# Designing a minibinder against a DUF2442 protein

The target is a DUF2442 domain-containing protein from Pseudomonadota. Its site combines a hydrophobic patch with an acidic strand and neighboring helices and loops.

Target sequence: MFYIKTIEPNAANYSIKITFSDNVTIIADFKELLEKGVMIALKNPATFNQVQIGHKGRSILWPEQDIDFCADSLRLKFYSSQAA

Starting 81-residue binder: MTSQEAIDRFEEFIRTSDPSAETILRALAEARAAVTNPKVDNRFDHGIEYVSIAAEAGLFSPAHQHRKFRRVIRRLRRELQ

Predicted complex (target, then binder):
Amino acid sequence: MFYIKTIEPNAANYSIKITFSDNVTIIADFKELLEKGVMIALKNPATFNQVQIGHKGRSILWPEQDIDFCADSLRLKFYSSQAA
Amino acid sequence: MTSQEAIDRFEEFIRTSDPSAETILRALAEARAAVTNPKVDNRFDHGIEYVSIAAEAGLFSPAHQHRKFRRVIRRLRRELQ
């Protein structure tokens, strides 16, 4: 089971650099997702930069917007993209 | 059923299962239909849209949703008071 150790949001391109407990680093790219519905609220750079590491490193979240993503889902989607 | 009963049913559902996106969307829609408080309505609508979008993007995780929706439910109960 992997835990998120650090996150580095970059609001200029709507990505988050995520480092996991095994020191694997991914770039989670939210550009496309942030054009859709409730996710649009995250396009404000100040809001995007407020992303937090969730309980025991098992997620990232924006608590005021009720938006969060599981660490495993992020890794599966974006690490697989990198490895392909 | 009352707004409180709808929220309690939804909370029990997410506590006891790892529902698919389709199943949790159905549960959210049922709870939304029972609620008559406009502030609460907006939060259910937000949740429905979130699940739909996250699932399509491959970022929906049933196992994680338990913690997320517990937080949402706590906020909803506070707003009903």
């Amino acid at each position: 089971m992997f835990y998120i150790k650090t996150i580095e949001p970059n609001a200029a391109n709507y990505s988050i650099k995520i480092t996991f407990s095994d020191n694997v680093t991914i770039i989670a790219d939210f550009k496309e997702l942030l054009e859709k519905g409730v996710m649009i609220a995250l396009k404000n750079p100040a809001t995007f930069n407020q992303v937090q590491i969730g309980h025991k490193g098992r997620s990232i979240l924006w608590p005021e917007q009720d938006i969060d993503f599981c660490a495993d889902s992020l890794r599966l989607k974006f690490y697989s993209s990198q490895a392909a | 059923m009352t707004s409180q009963e709808a929220i309690d049913r939804f909370e029990e559902f997410i506590r006891t299962s790892d529902p698919s996106a389709e199943t949790i969307l159905r549960a959210l829609a049922e709870a939304r239909a029972a609620v008559t408080n406009p502030k609460v309505d907006n939060r259910f609508d937000h949740g429905i849209e979130y699940v739909s979008i996250a699932a399509e993007a491959g970022l929906f995780s049933p196992a994680h949703q338990h913690r997320k929706f517990r937080r949402v439910i706590r906020r909803l109960r506070r707003e009903l008071q």

The binder's third helix and following loop cover the target's Val38, Met39, Phe69 and Leu74, while its fourth helix faces the target's Asp66 and Asp68. All structures and binding outcomes here are computed, and only experiments could confirm them. Each mutant is compared with the parent sequence, the best design so far, which carries forward unless replaced.

## E49Y

The binder's Glu49 rests on the target's Gly37 and Val38, hydrogen bonding to the Val38 backbone. With tyrosine, predicted binding is far weaker. No reliable pose emerges, perhaps because the ring is too bulky here.

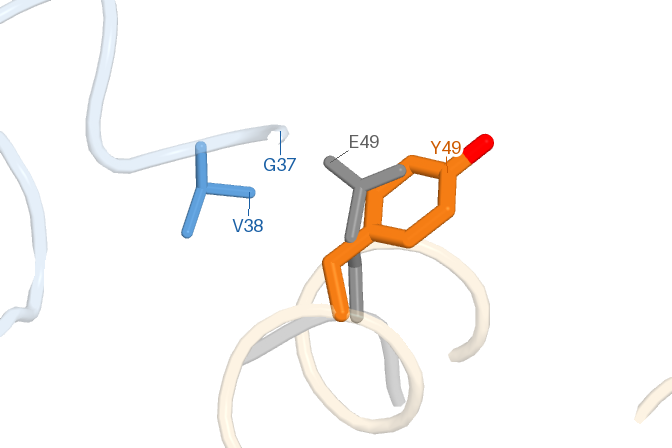
E49Y near target Gly37 and Val38, with the old side chain gray, the new one orange and target residues blue. Dashes in these pictures mark polar contacts in a single prediction; a bond that most other predictions lack is treated as absent in the text.

## L59Y

Leu59, in the binder's loop, nestles among the target's Phe69, Ser73, Leu74 and Lys77. The tyrosine mutant scores below the parent sequence. Its placement is uncertain; a larger, more polar group may fit this pocket poorly.

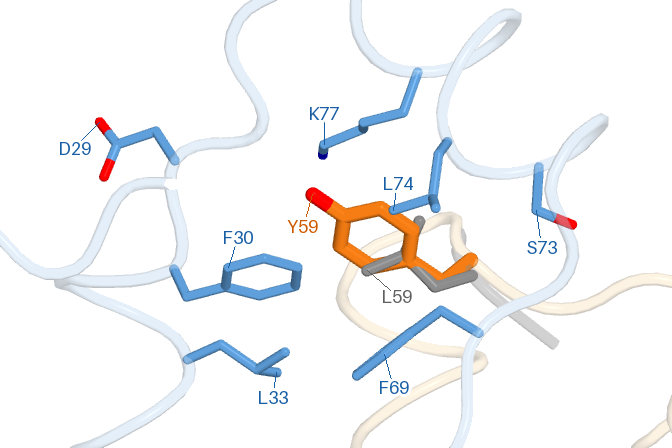
L59Y with target Phe69, Ser73, Leu74 and Lys77.

## R71Y

The binder's Arg71 forms a salt bridge with target Asp68. Tyrosine leaves predicted binding about the same. It makes no lasting contact, suggesting that the bridge is dispensable in this design.

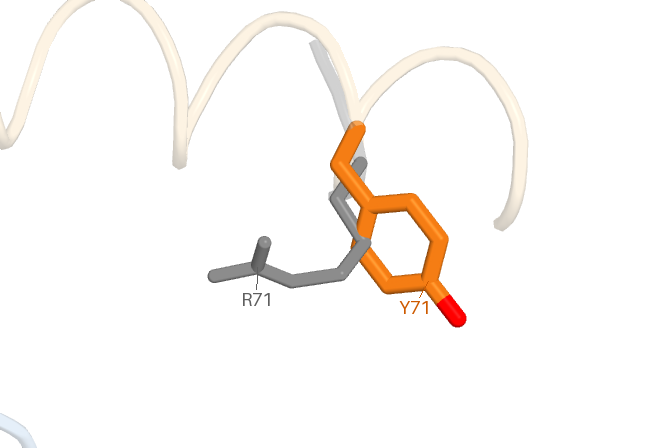
R71Y, with the old binder overlaid on the new pose and no target residue near enough to draw.

## E49D

This edit shortens the binder's Glu49, which lies against target Gly37 and Val38. The mutant scores level with the parent sequence. Aspartate keeps both the packing and the backbone hydrogen bond, which probably explains the tolerance.

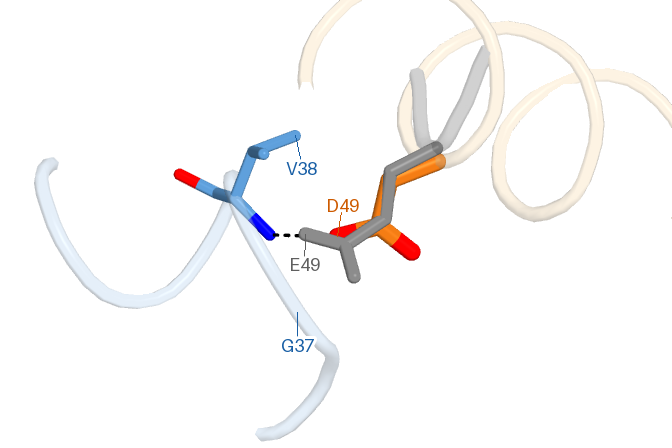
E49D beside target Gly37 and Val38.

## K68M + R71L + V72T

On the binder's fourth helix, Lys68 and Arg71 pair with target Asp68, Lys68 also bonds to the Asp66 backbone, and Val72 touches Asp66. This mutant is expected to be a weaker binder. It has no dependable pose. Removing both positive charges may be costly, but the edits cannot be separated.

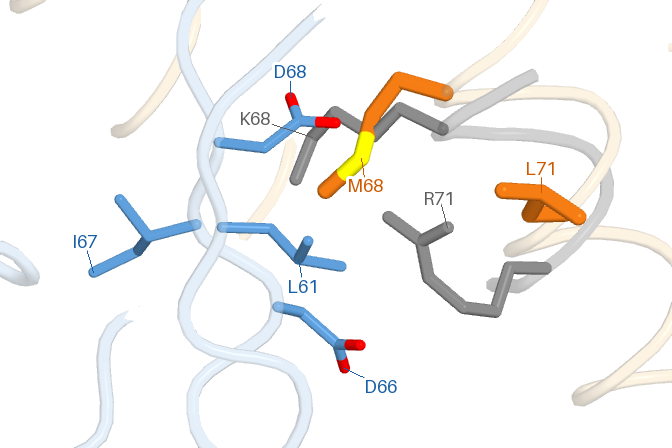
K68M and R71L with target Leu61, Asp66, Ile67 and Asp68.

## A54V + R67Q + K68S

The binder's Ala54 grazes target Met39 and Phe69, Arg67 has no steady partner, and Lys68 bridges to target Asp68. Predicted binding is essentially unchanged. Val54 meets target Phe69, Gln67 brushes His55, and Ser68 hydrogen bonds to Asp68. Binder Leu59 also gains a backbone hydrogen bond with target Ser73. Together these may offset the lost salt bridge.

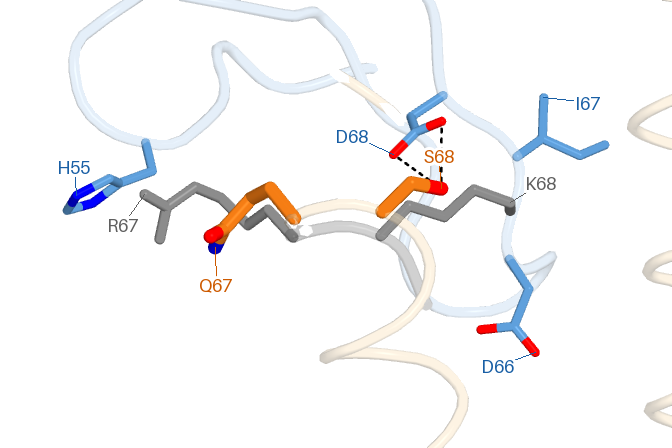
K68S and R67Q with target His55, Asp66 and Asp68.

## F60S

Phe60, in the binder's loop, only skims target Ser73. With serine, the design scores below the parent sequence. The pose becomes uncertain, which so marginal a contact does not explain; the ring may support the binder's own fold.

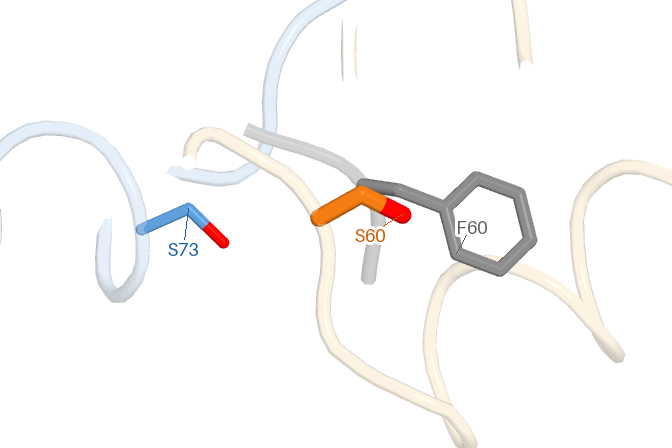
F60S near target Ser73.

## K68I

Here the binder's Lys68, partner to target Asp66 and Asp68, changes alone. Predicted binding is weaker. Isoleucine still touches Asp68 but offers neither charge nor hydrogen bonds, probably a poor match for a carboxylate.

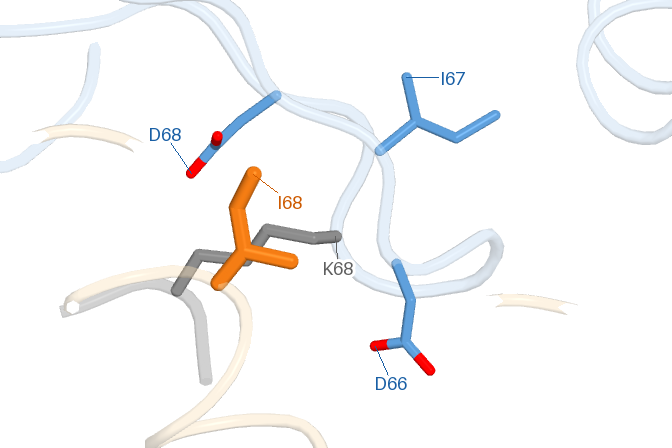
K68I with target Asp66, Ile67 and Asp68.

## Y50W

The binder's Tyr50 lies on target Met39 and Ile67 and hydrogen bonds to the Asp68 backbone. Tryptophan scores about the same. It preserves these interactions, apparently serving as another aromatic ring with a hydrogen bond donor.

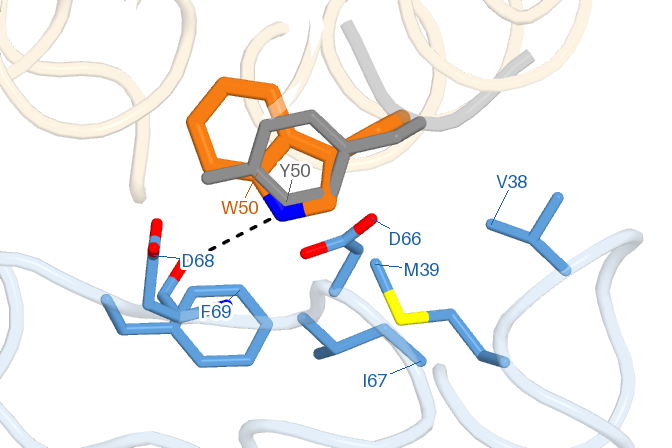
Y50W with target Met39, Ile67 and Asp68.

## E49D + S61V + K68I

The binder's Glu49 contacts target Gly37 and Val38, Ser61 touches Cys70, and Lys68 engages the acidic strand. The combination is expected to be a weaker binder. Asp49 and Val61 keep their contacts, Ile68 makes no polar bonds, and binder His46 loses touch with target Asp66. Given the single edits, K68I is the likeliest cause.

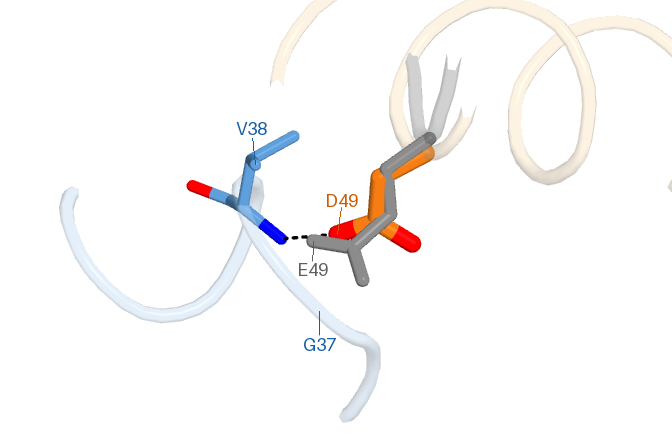
E49D, as part of this combination, beside target Gly37 and Val38.

## E49T

Threonine replaces the binder's Glu49 and its link to the target's Val38 backbone. The mutant scores below the parent sequence. Packing against target Gly37 and Val38 survives, and binder Tyr50 reaches target Phe69, but the hydrogen bond disappears, plausibly causing the drop.

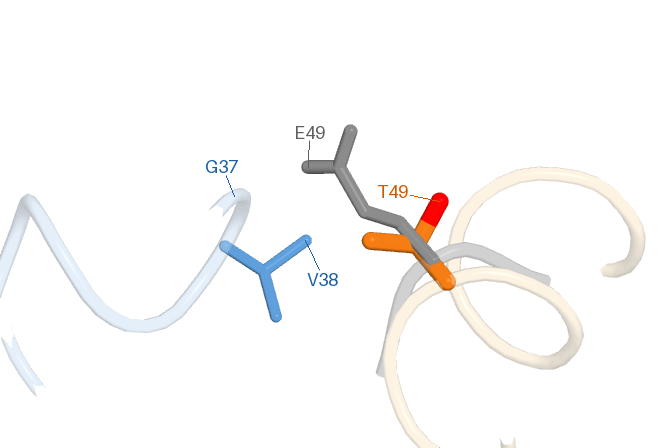
E49T beside target Gly37 and Val38.

## A57I

The binder's Ala57, late in the third helix, hydrogen bonds through its backbone to target Lys77. With isoleucine, predicted binding is much weaker. No trustworthy pose is found, so this side chain may exceed the available room.

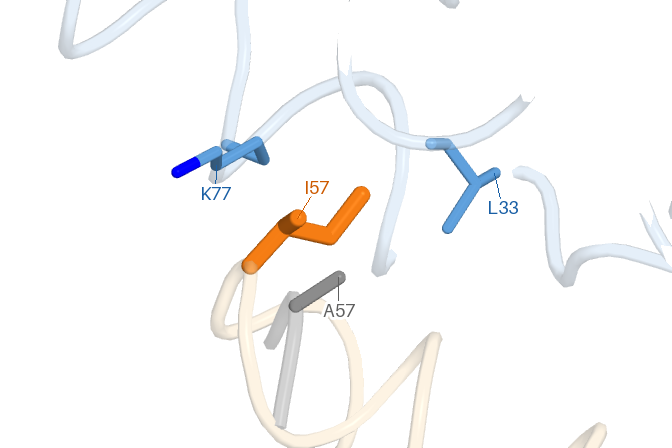
A57I with target Leu33 and Lys77.

## Y50R

This edit removes the binder's Tyr50 ring from target Met39 and Ile67. The mutant is expected to be a weaker binder. Its pose is unresolved. Since tryptophan is tolerated, the patch likely prefers an aromatic surface to a flexible, charged chain.

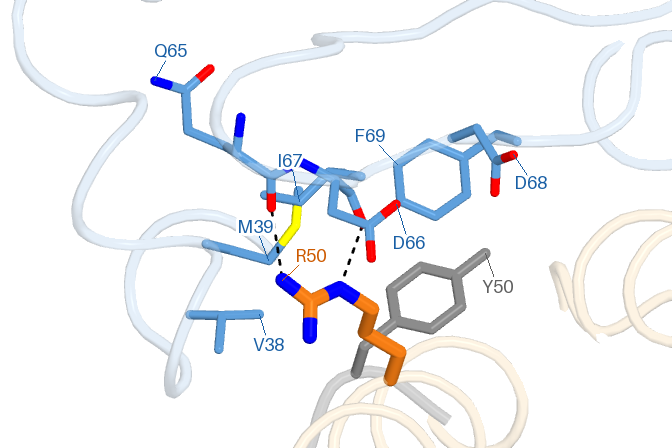
Y50R with target Met39, Ile67 and Asp68.

## K68H

Histidine replaces the binder's Lys68, which bonds to the target's Asp66 backbone and Asp68 side chain. The mutant scores above the parent sequence and takes its place. His68 lies against both aspartates and hydrogen bonds to Asp68. Its ring may combine close packing with the polarity that isoleucine lacks.

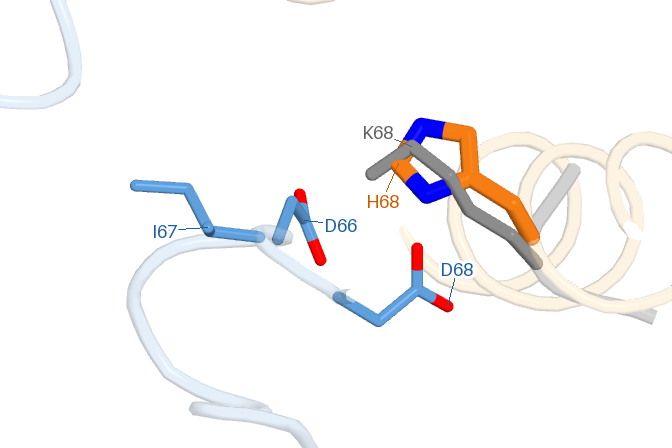
K68H with target Asp66, Ile67 and Asp68.

## E49Q + G58L + R75A

The binder's Glu49 sits on target Gly37 and Val38, Gly58 grazes Ser73, and Arg75 bonds to Asp66 and the Pro63 backbone. Predicted binding is weaker. Gln49 retains only its Val38 interactions, Leu58 adds little, and Ala75 has no steady partner. Binder His68 also loses target Asp68, and Val72 loses Asp66. R75A may loosen the fourth helix, though it is untested alone.

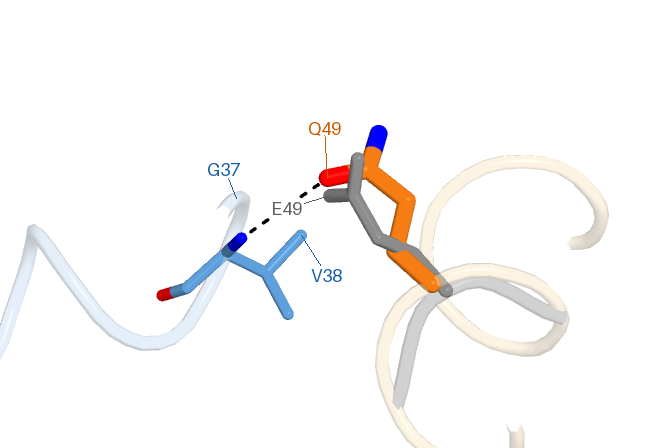
E49Q beside target Gly37 and Val38.

## G47N

Gly47, in the binder's third helix, has no stable target contact. The asparagine mutant is expected to be a stronger binder and becomes the parent sequence. Asn47 just reaches target Asp66, while binder Val72 loses contact with it. These small shifts do not clearly explain the gain, though replacing glycine could steady the helix.

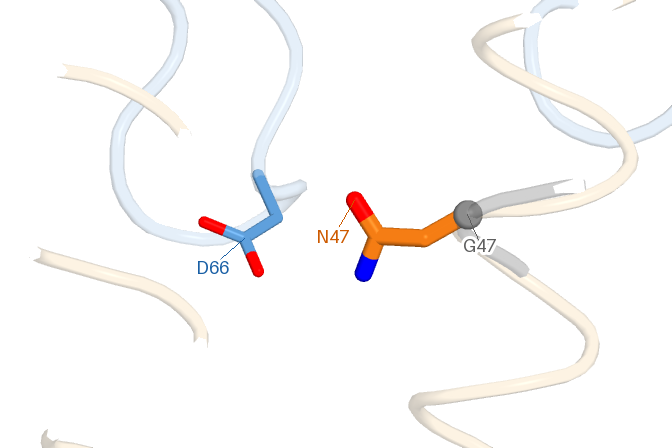
G47N near target Asp66.

## E12T + K39R + A57V

The binder's Glu12 and Lys39 have no steady target partners, and Ala57's backbone bonds to target Lys77. Predicted binding is stronger, and all three edits carry forward. Thr12 and Arg39 stay off the interface, while Val57 keeps the bond and adds packing against target Leu33 and Lys36. Valine may fill a space too small for isoleucine, but its contribution is not isolated.

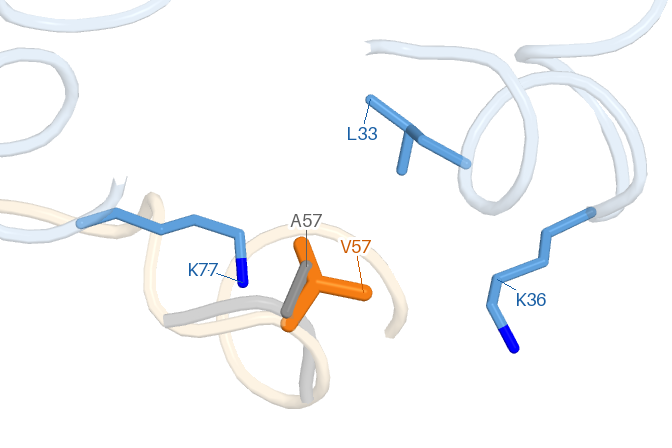
A57V with target Leu33, Lys36 and Lys77.

## R71I

The binder's Arg71 still pairs with target Asp68. With isoleucine, the mutant scores below the parent sequence. Ile71 has no lasting contact. Tyrosine loses the same bridge harmlessly in the starting design, so the altered background or isoleucine's branched shape may matter.

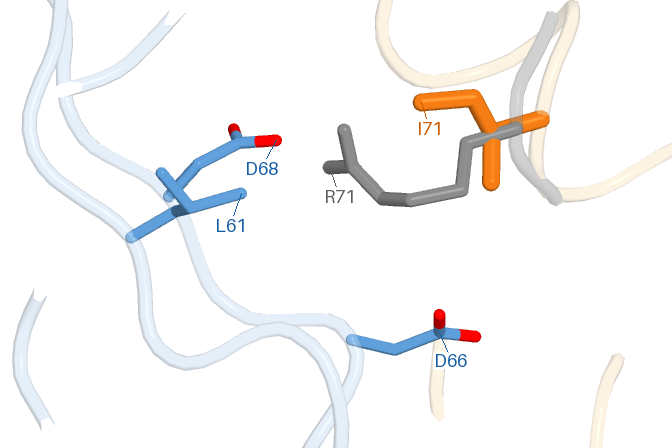
R71I with target Leu61, Asp66 and Asp68.

## The resulting design

The best design carries E12T + K39R + G47N + A57V + K68H and scores far above the start. In its confidently modelled interface, binder Asn47 hydrogen bonds to target Asp66.

Final binder: MTSQEAIDRFETFIRTSDPSAETILRALAEARAAVTNPRVDNRFDHNIEYVSIAAEVGLFSPAHQHRHFRRVIRRLRRELQ

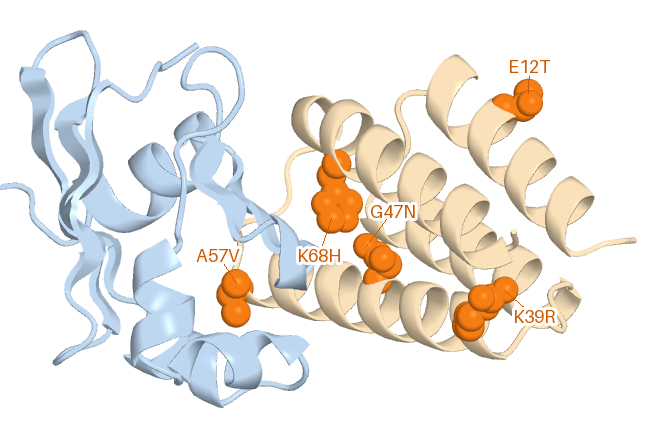
The final complex, target pale blue and binder pale orange, with side chains that differ from the start as orange spheres.

## What this target wants

On the hydrophobic patch, the predictions favor an aromatic residue at binder position 50 and leucine at 59, with the untested Ile53 lying on target Met39. Position 57 suits alanine or valine. Position 49 suits glutamate or aspartate, bonded to the target's Val38 backbone.

Along the target's Asp66 and Asp68, they favor polar partners: histidine at binder position 68 and asparagine at 47, alongside the retained arginines at 43, 71 and 75.

They disfavor tyrosine at binder positions 49 and 59, threonine at 49, arginine at 50, serine in place of Phe60, and isoleucine at 57, 68 or 71.